# Shaping a minibinder for a Coprococcus leucine-rich repeat protein

The starting design is a 75-residue helical minibinder that rests its second and fourth helices against a leucine-rich repeat domain-containing protein from Coprococcus.

Target sequence, possibly a single domain: MKYYFDTNSDGYLSKKERNNAALISAKYWKISSFKGIKYFPNLKYLDCGHNNLTSLDLLGNKKLEKLNCDYNKLTALSTGNTPKLRTLYCGNNSLKTLNVSKSRSLQKLFCKPNKLTKLDVRKNKKLTAKGGIIDADKGVKIIKK

Starting binder: MSEMERHEELLERLGKGETLTKEEKEVILEYMREAKRFLENPEKSKPSEYLKRAVRKGYLSRIFSAGNEVIQQEQ

Computed backbone of the complex, before any changes:
Amino acid sequence: MKYYFDTNSDGYLSKKERNNAALISAKYWKISSFKGIKYFPNLKYLDCGHNNLTSLDLLGNKKLEKLNCDYNKLTALSTGNTPKLRTLYCGNNSLKTLNVSKSRSLQKLFCKPNKLTKLDVRKNKKLTAKGGIIDADKGVKIIKK
Amino acid sequence: MSEMERHEELLERLGKGETLTKEEKEVILEYMREAKRFLENPEKSKPSEYLKRAVRKGYLSRIFSAGNEVIQQEQ
Repeated sequence: MKYYFDTNSDGYLSKKERNNAALISAKYWKISSFKGIKYFPNLKYLDCGHNNLTSLDLLGNKKLEKLNCDYNKLTALSTGNTPKLRTLYCGNNSLKTLNVSKSRSLQKLFCKPNKLTKLDVRKNKKLTAKGGIIDADKGVKIIKK
Repeated sequence: MSEMERHEELLERLGKGETLTKEEKEVILEYMREAKRFLENPEKSKPSEYLKRAVRKGYLSRIFSAGNEVIQQEQ
């Protein structure tokens, strides 16, 4: 079965990425918990933005390449061991800490606004290299070395 | 036609770009709402046989995407 849809126009995921079989896009459904995500170990692209999540645990989602969890109520985000994660949107949440040390492929990080005081990116060499993007709150101490 | 076959037919028609009726859209939305309950609390969910199959076959994301497409058709 082949289908086509445009689930949002905000540009987080390309049309090609949304048509990938390993995609979940569940924006604007007032979801308060994502405990069932563990049943999708082959997930590459997750868009759960604009929901009511207070935590998100992706420990079992090791193939994840792009995550959007913007505009939730997150106080905890566990990406676990996500070595293929290239792009992370986790802005407009209430995170006081964010550990991305095992997301070794991370190139783009959008984590504004949150409640971070520091962000340790010493293990994220692609994030601090030419072409990397860190979009964090003013005053966040970015620990590069 | 089984409940599963009807839903799969609706998904196929939607994927071909057909505009579904109000009643057909509600079938799609009811499955999306069931999928939402499963994602929120899988241990307390009482999923239909169709949702159980969708989870086992790895196409739960199709249920959500169909729900979003149905909502866009109402715009």

On the binder's helix 2, Leu39 and Glu40 hydrogen-bond to the target stretch from Ser32 to Gly36. On helix 4, Leu60 lies against target Phe40, while binder Phe64, Asn68 and Ile71 gather around target Trp29.

Every structure and binding outcome here is computed, not measured. Each candidate adds mutations to the baseline, the best binder so far.

## Candidate 1

Introducing Leu39Gln + Val55Lys sharply lowers predicted affinity, and the baseline stays. Leu39 normally nestles against target Phe34 and Gly36, while binder Val55 has no steady contact. The mutant has no reliable placement, perhaps because polar glutamine suits that patch poorly, though the lysine could also be responsible.

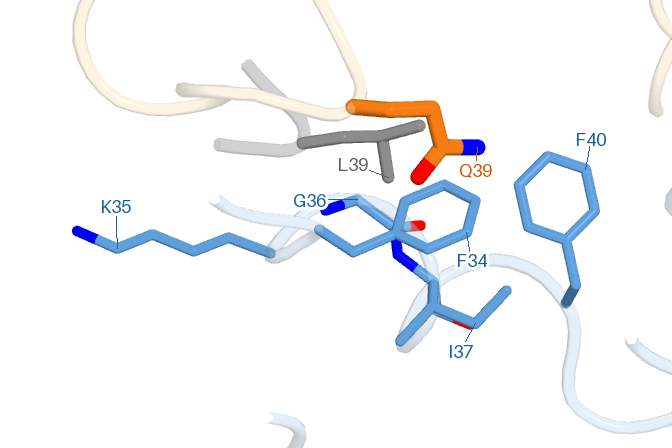
Leu39Gln beside target Phe34, Lys35 and Gly36, with the old side chain gray, the new one orange and target residues blue. In every panel, a dashed line is a polar contact in that particular model; the description keeps to bonds found in a majority of the models.

## Candidate 2

Lys36Glu + Leu60Tyr is flagged as probably much looser than the baseline in the model. Lys36 had rested on target Ile31, and Leu60 on target Phe40. Reversing a charge or enlarging a hydrophobic contact could upset the fit, but no clear pose emerges to tell which.

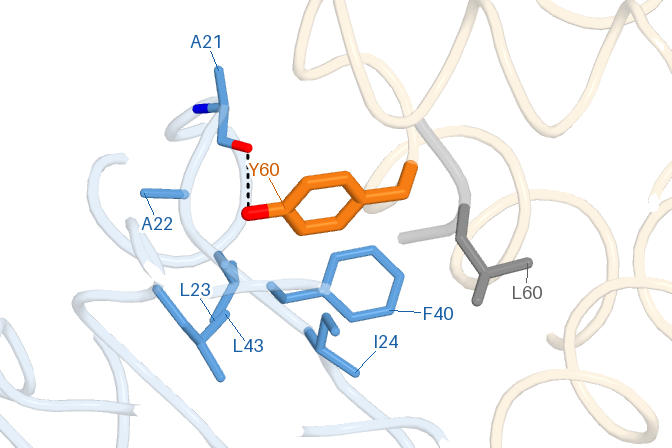
Leu60Tyr near target Leu23, Ile24 and Phe40.

## Candidate 3

It seems that Pro42Thr + Arg62Pro is unfavorable to predicted binding. The baseline sets Pro42 against target Lys35, Gly36 and Tyr39, and Arg62 against target Tyr3. The mutant's position is uncertain. Removing proline may loosen the loop, while adding it to helix 4 may distort the backbone.

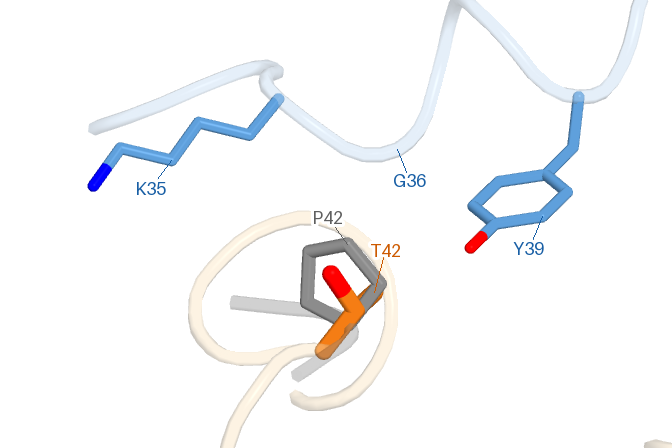
Pro42Thr overlaid on the baseline pose, beside target Lys35, Gly36 and Tyr39.

## Candidate 4

The Met32Ala + Leu51Val + Arg56Glu mutant is predicted to bind more avidly, and it becomes the baseline. Ala32 still touches target Trp29, as methionine did, while binder positions 51 and 56 make no steady contact before or after.

The binder shifts, bringing its Ser61 and Arg62 against target Arg18, with a backbone hydrogen bond between the arginines. Binder Ser65 stops packing against target Tyr3. The smaller alanine may allow this reseating, although its effect cannot be separated from the other mutations.

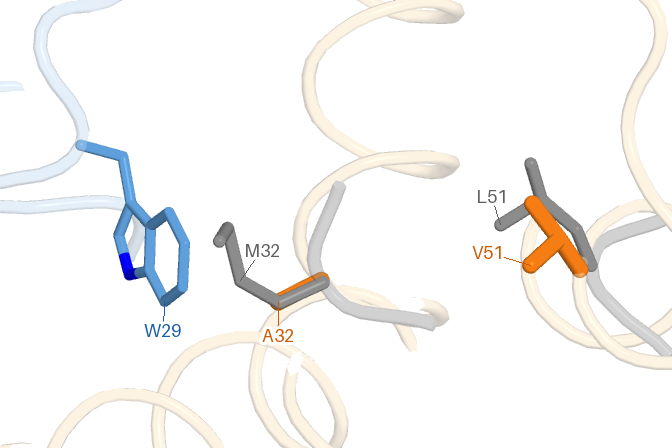
Met32Ala + Leu51Val with target Trp29, the old binder overlaid on the new pose.

## Candidate 5

For Glu40His + Asn68Ile, predicted affinity goes down. Histidine keeps hydrogen bonds to target Ser32 and Ser33, but loses glutamate's bond to the Ser32 backbone and its contact with target Ile31. Isoleucine still touches target Trp29, yet cannot reproduce asparagine's hydrogen bonds to the target's Tyr3, Trp29 and Lys27 backbone. These losses plausibly outweigh the contacts gained elsewhere.

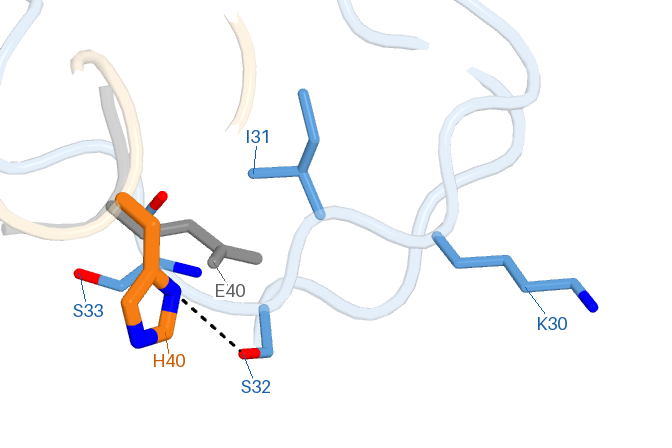
Glu40His beside target Ile31, Ser32 and Ser33.

## Candidate 6

Given Glu40Leu + Pro42Leu + Gly67Ile + Asn68Tyr, the variant is expected to fall far short of the baseline. It finds no convincing pose. Leucine cannot supply Glu40's side-chain hydrogen bonds to target Ser32, and the binder's loop loses its proline. Extra bulk at binder positions 67 and 68 may also crowd target Trp29.

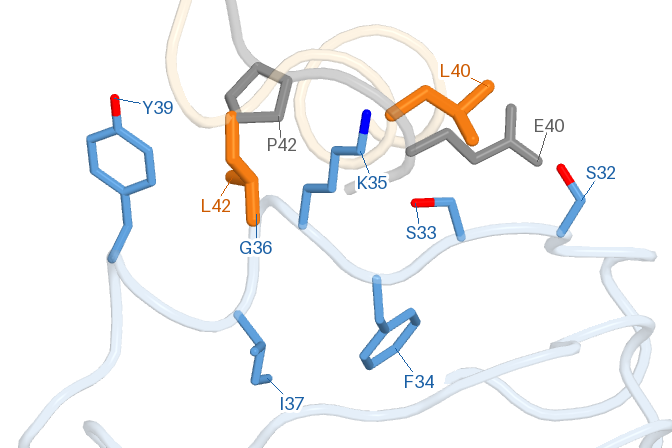
Glu40Leu + Pro42Leu overlaid on the baseline pose, near target Ser32, Ser33, Lys35 and Tyr39.

## Candidate 7

Introducing Ala32Trp + Lys36Asp greatly lowers predicted affinity. In the baseline, Ala32 meets target Trp29, and Lys36 hydrogen-bonds to that residue's backbone. Tryptophan may be too large here, and aspartate lacks lysine's reach and hydrogen-bond donor. With no dependable pose, both explanations remain inferences.

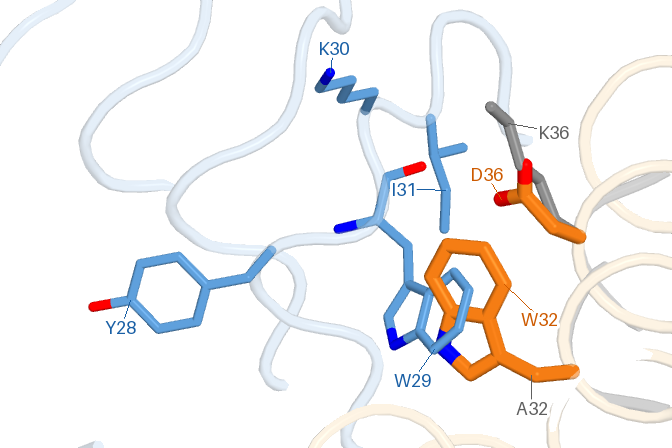
Ala32Trp + Lys36Asp overlaid on the baseline pose, beside target Tyr28 through Ile31.

## Candidate 8

Lys46Arg + Glu69Leu comes out as probably tighter in the model, and both mutations carry forward. Binder position 46 makes no steady contact either way. Leu69 lies against target Tyr12 as glutamate did, and a hydrophobic side chain may be the better partner for that ring. Elsewhere, binder Arg62 gains a hydrogen bond to target Asn19, while binder Ser65 loses contact with target Arg18.

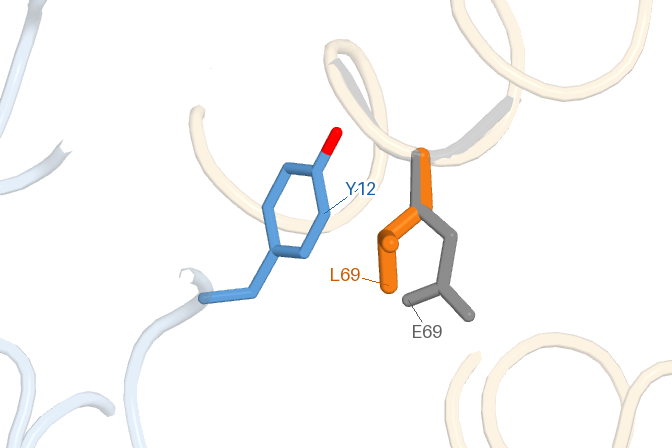
Glu69Leu beside target Tyr12.

## Candidate 9

Placed in the baseline, Met4Glu + Tyr31Phe + Arg53Lys + Ser65Val appears favorable to predicted binding, and all four are kept. Ser65 only grazed target Leu13, whereas valine sits against both Leu13 and target Arg18. The other mutated sites make no steady contact. Better nonpolar packing is an appealing explanation, but valine is never tested alone.

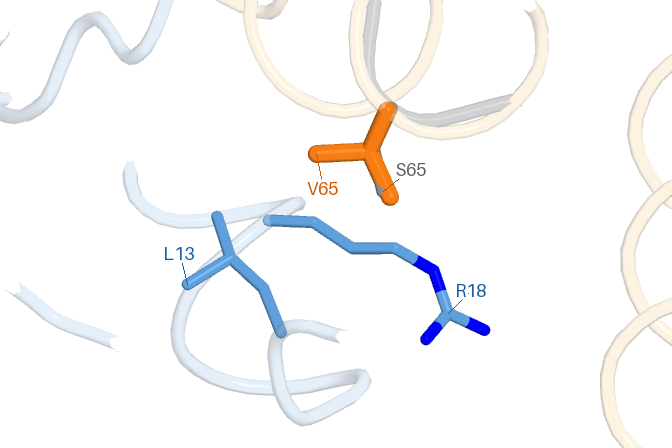
Ser65Val with target Leu13 and Arg18.

## Candidate 10

The Glu40Ile + Pro42Tyr + Gly58Phe mutant is expected to bind far less avidly than the baseline. It cannot be placed reliably. Isoleucine removes the carboxylate that bonds to target Ser32, and tyrosine replaces the compact proline beside target Tyr39. Binder Gly58 skims target Ala21 and Phe40, where a new ring may not fit.

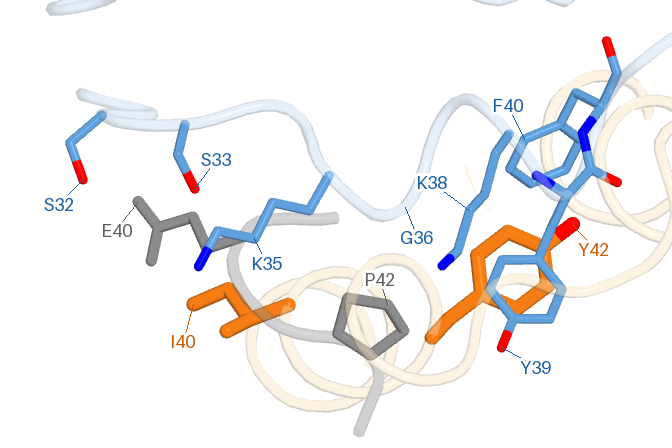
Glu40Ile + Pro42Tyr overlaid on the baseline pose, near target Ser32, Lys35 and Tyr39.

## Candidate 11

With Ala32Glu + Lys36Met + Lys57Glu + Ser61Asp, predicted affinity drops steeply. All four make the binder more negative, and no clear pose results. Ser61 had hydrogen-bonded to the target backbone at Leu23 and Ser25, a close fit that may not tolerate a carboxylate. Methionine also cannot make Lys36's bond to the target's Trp29 backbone.

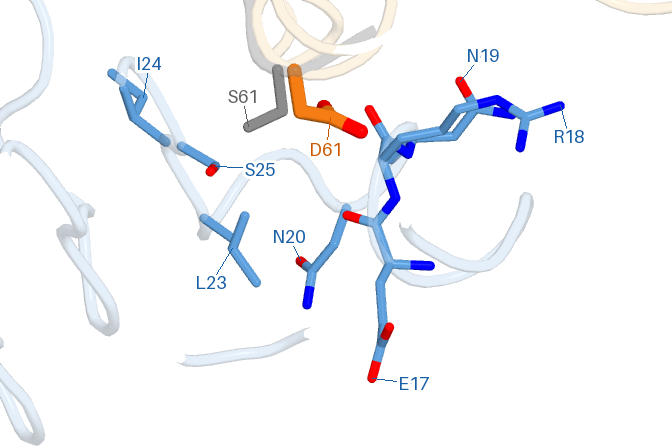
Ser61Asp overlaid on the baseline pose, among target Arg18, Leu23 and Ser25.

## Candidate 12

Given Gly58Glu + Leu60Ile + Gln72Val, binding is expected to fall well below the baseline's. Binder Gly58 brushes target Phe40 and Leu60 leans on it, while binder Gln72 has no steady partner. Added charge or altered branching beside that ring may spoil the fit, though the mutant's placement is too uncertain to say.

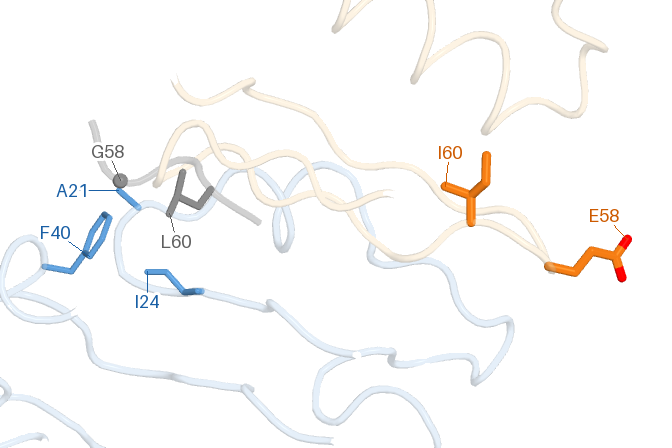
Gly58Glu + Leu60Ile overlaid on the baseline pose, near target Ala21, Ile24 and Phe40.

## Candidate 13

Introducing Val65Arg + Gln72Phe markedly lowers predicted affinity. Arginine trades valine's packing against target Leu13 and Arg18 for a salt bridge with target Asp10, and binder position 72 still has no steady contact. The pose shifts, costing binder Ser61 its packing and Arg62 its backbone bond with target Arg18. The new salt bridge apparently does not repay these losses.

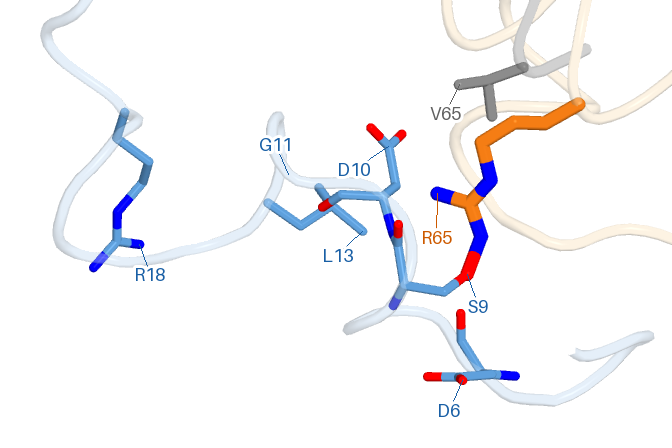
Val65Arg with target Asp10, Leu13 and Arg18.

## Candidate 14

Leu39Gln + Glu40Lys is flagged as probably far looser in predicted binding. The pair replaces the hydrophobic side chain against target Phe34 and reverses the charge beside target Ser32, leaving no trustworthy pose. Leu39Gln fares as badly as in candidate 1, though again with a companion mutation.

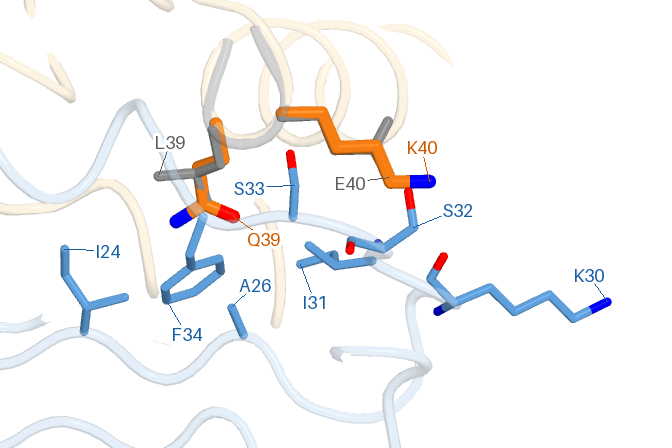
Leu39Gln + Glu40Lys overlaid on the baseline pose, beside target Ile31 through Phe34.

## Candidate 15

It seems that Glu8Tyr + Lys36Asp + Ser61Asp is strongly unfavorable to predicted binding. No settled pose appears. Binder Glu8 has no steady contact, so suspicion falls on the aspartates. Each replaces a side chain able to donate hydrogen bonds to the target backbone, around Trp29 and Leu23 respectively.

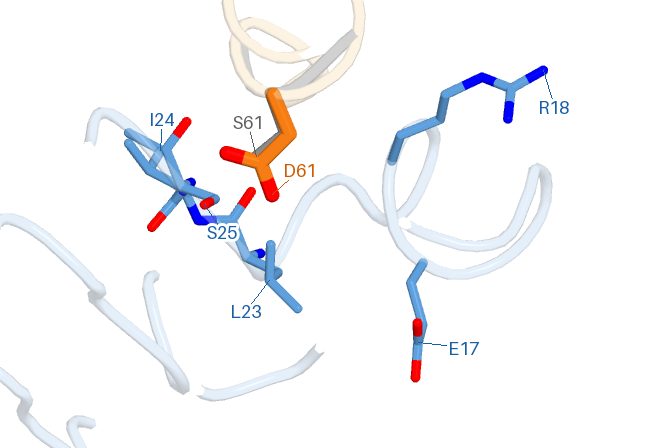
Ser61Asp overlaid on the baseline pose, near target Glu17, Arg18 and Leu23 through Ser25.

## Candidate 16

The Phe38Tyr + Glu40Arg + Phe64Trp + Val65Ile mutant is predicted to bind much less avidly. In the baseline, Phe38 meets target Tyr39 and Phe40, and binder Phe64 meets target Ala26 and Trp29. Every replacement is larger, so crowding may explain the lack of a clear pose, but losing the binder's Glu40 could be enough.

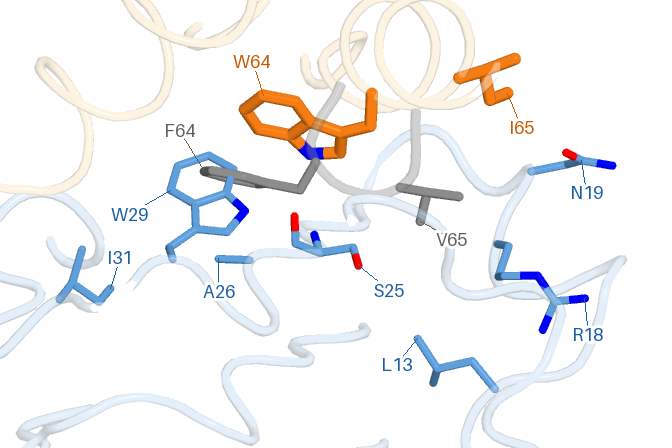
Phe64Trp + Val65Ile among target Leu13, Arg18, Ala26 and Trp29.

## What this target wants

The best design is candidate 9, with far better predicted binding than the start. It carries Met4Glu + Tyr31Phe + Met32Ala + Lys46Arg + Leu51Val + Arg53Lys + Arg56Glu + Ser65Val + Glu69Leu.

Final binder: MSEEERHEELLERLGKGETLTKEEKEVILEFAREAKRFLENPEKSRPSEYVKKAVEKGYLSRIFVAGNLVIQQEQ

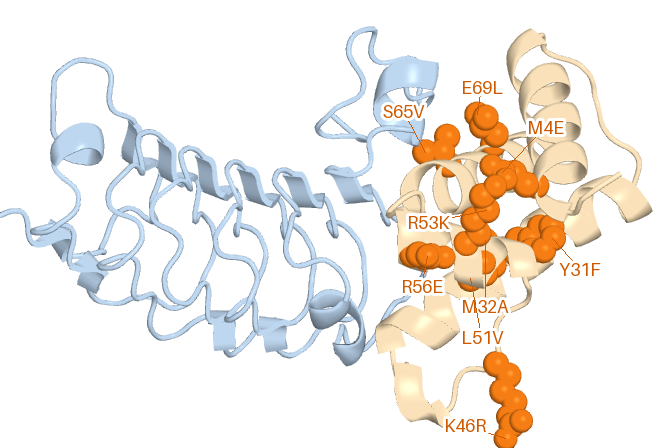
The final complex, with the target pale blue, the binder pale orange and side chains that differ from the start as orange spheres.

Along the binder's helix 2 and the following loop, the predictions favor a small Ala32 against target Trp29, hydrophobic Phe38 and Leu39 against the target's Tyr39, Phe40 and Phe34, and a compact Pro42. Binder Lys36 and Glu40 supply hydrogen bonds to the target's Trp29 backbone and Ser32.

On helix 4, they favor nonpolar side chains: Leu60 on target Phe40, Phe64 and Ile71 on target Trp29, Val65 on target Leu13 and Arg18, and Leu69 on target Tyr12. Between these belong polar ones: a small Ser61 against the target backbone, Arg62 beside target Arg18 and Asn19, and Asn68 bonding to target Tyr3 and Trp29.

Because mutations always come in groups, single-position rules are tentative. Still, the predictions disfavor binders that replace Glu40 or Pro42, put acids at 36 or 61, make 39 polar, or add bulk at 32, 58 or 65. They favor modest adjustments to packing that leave the hydrogen bonds to the target's backbone intact.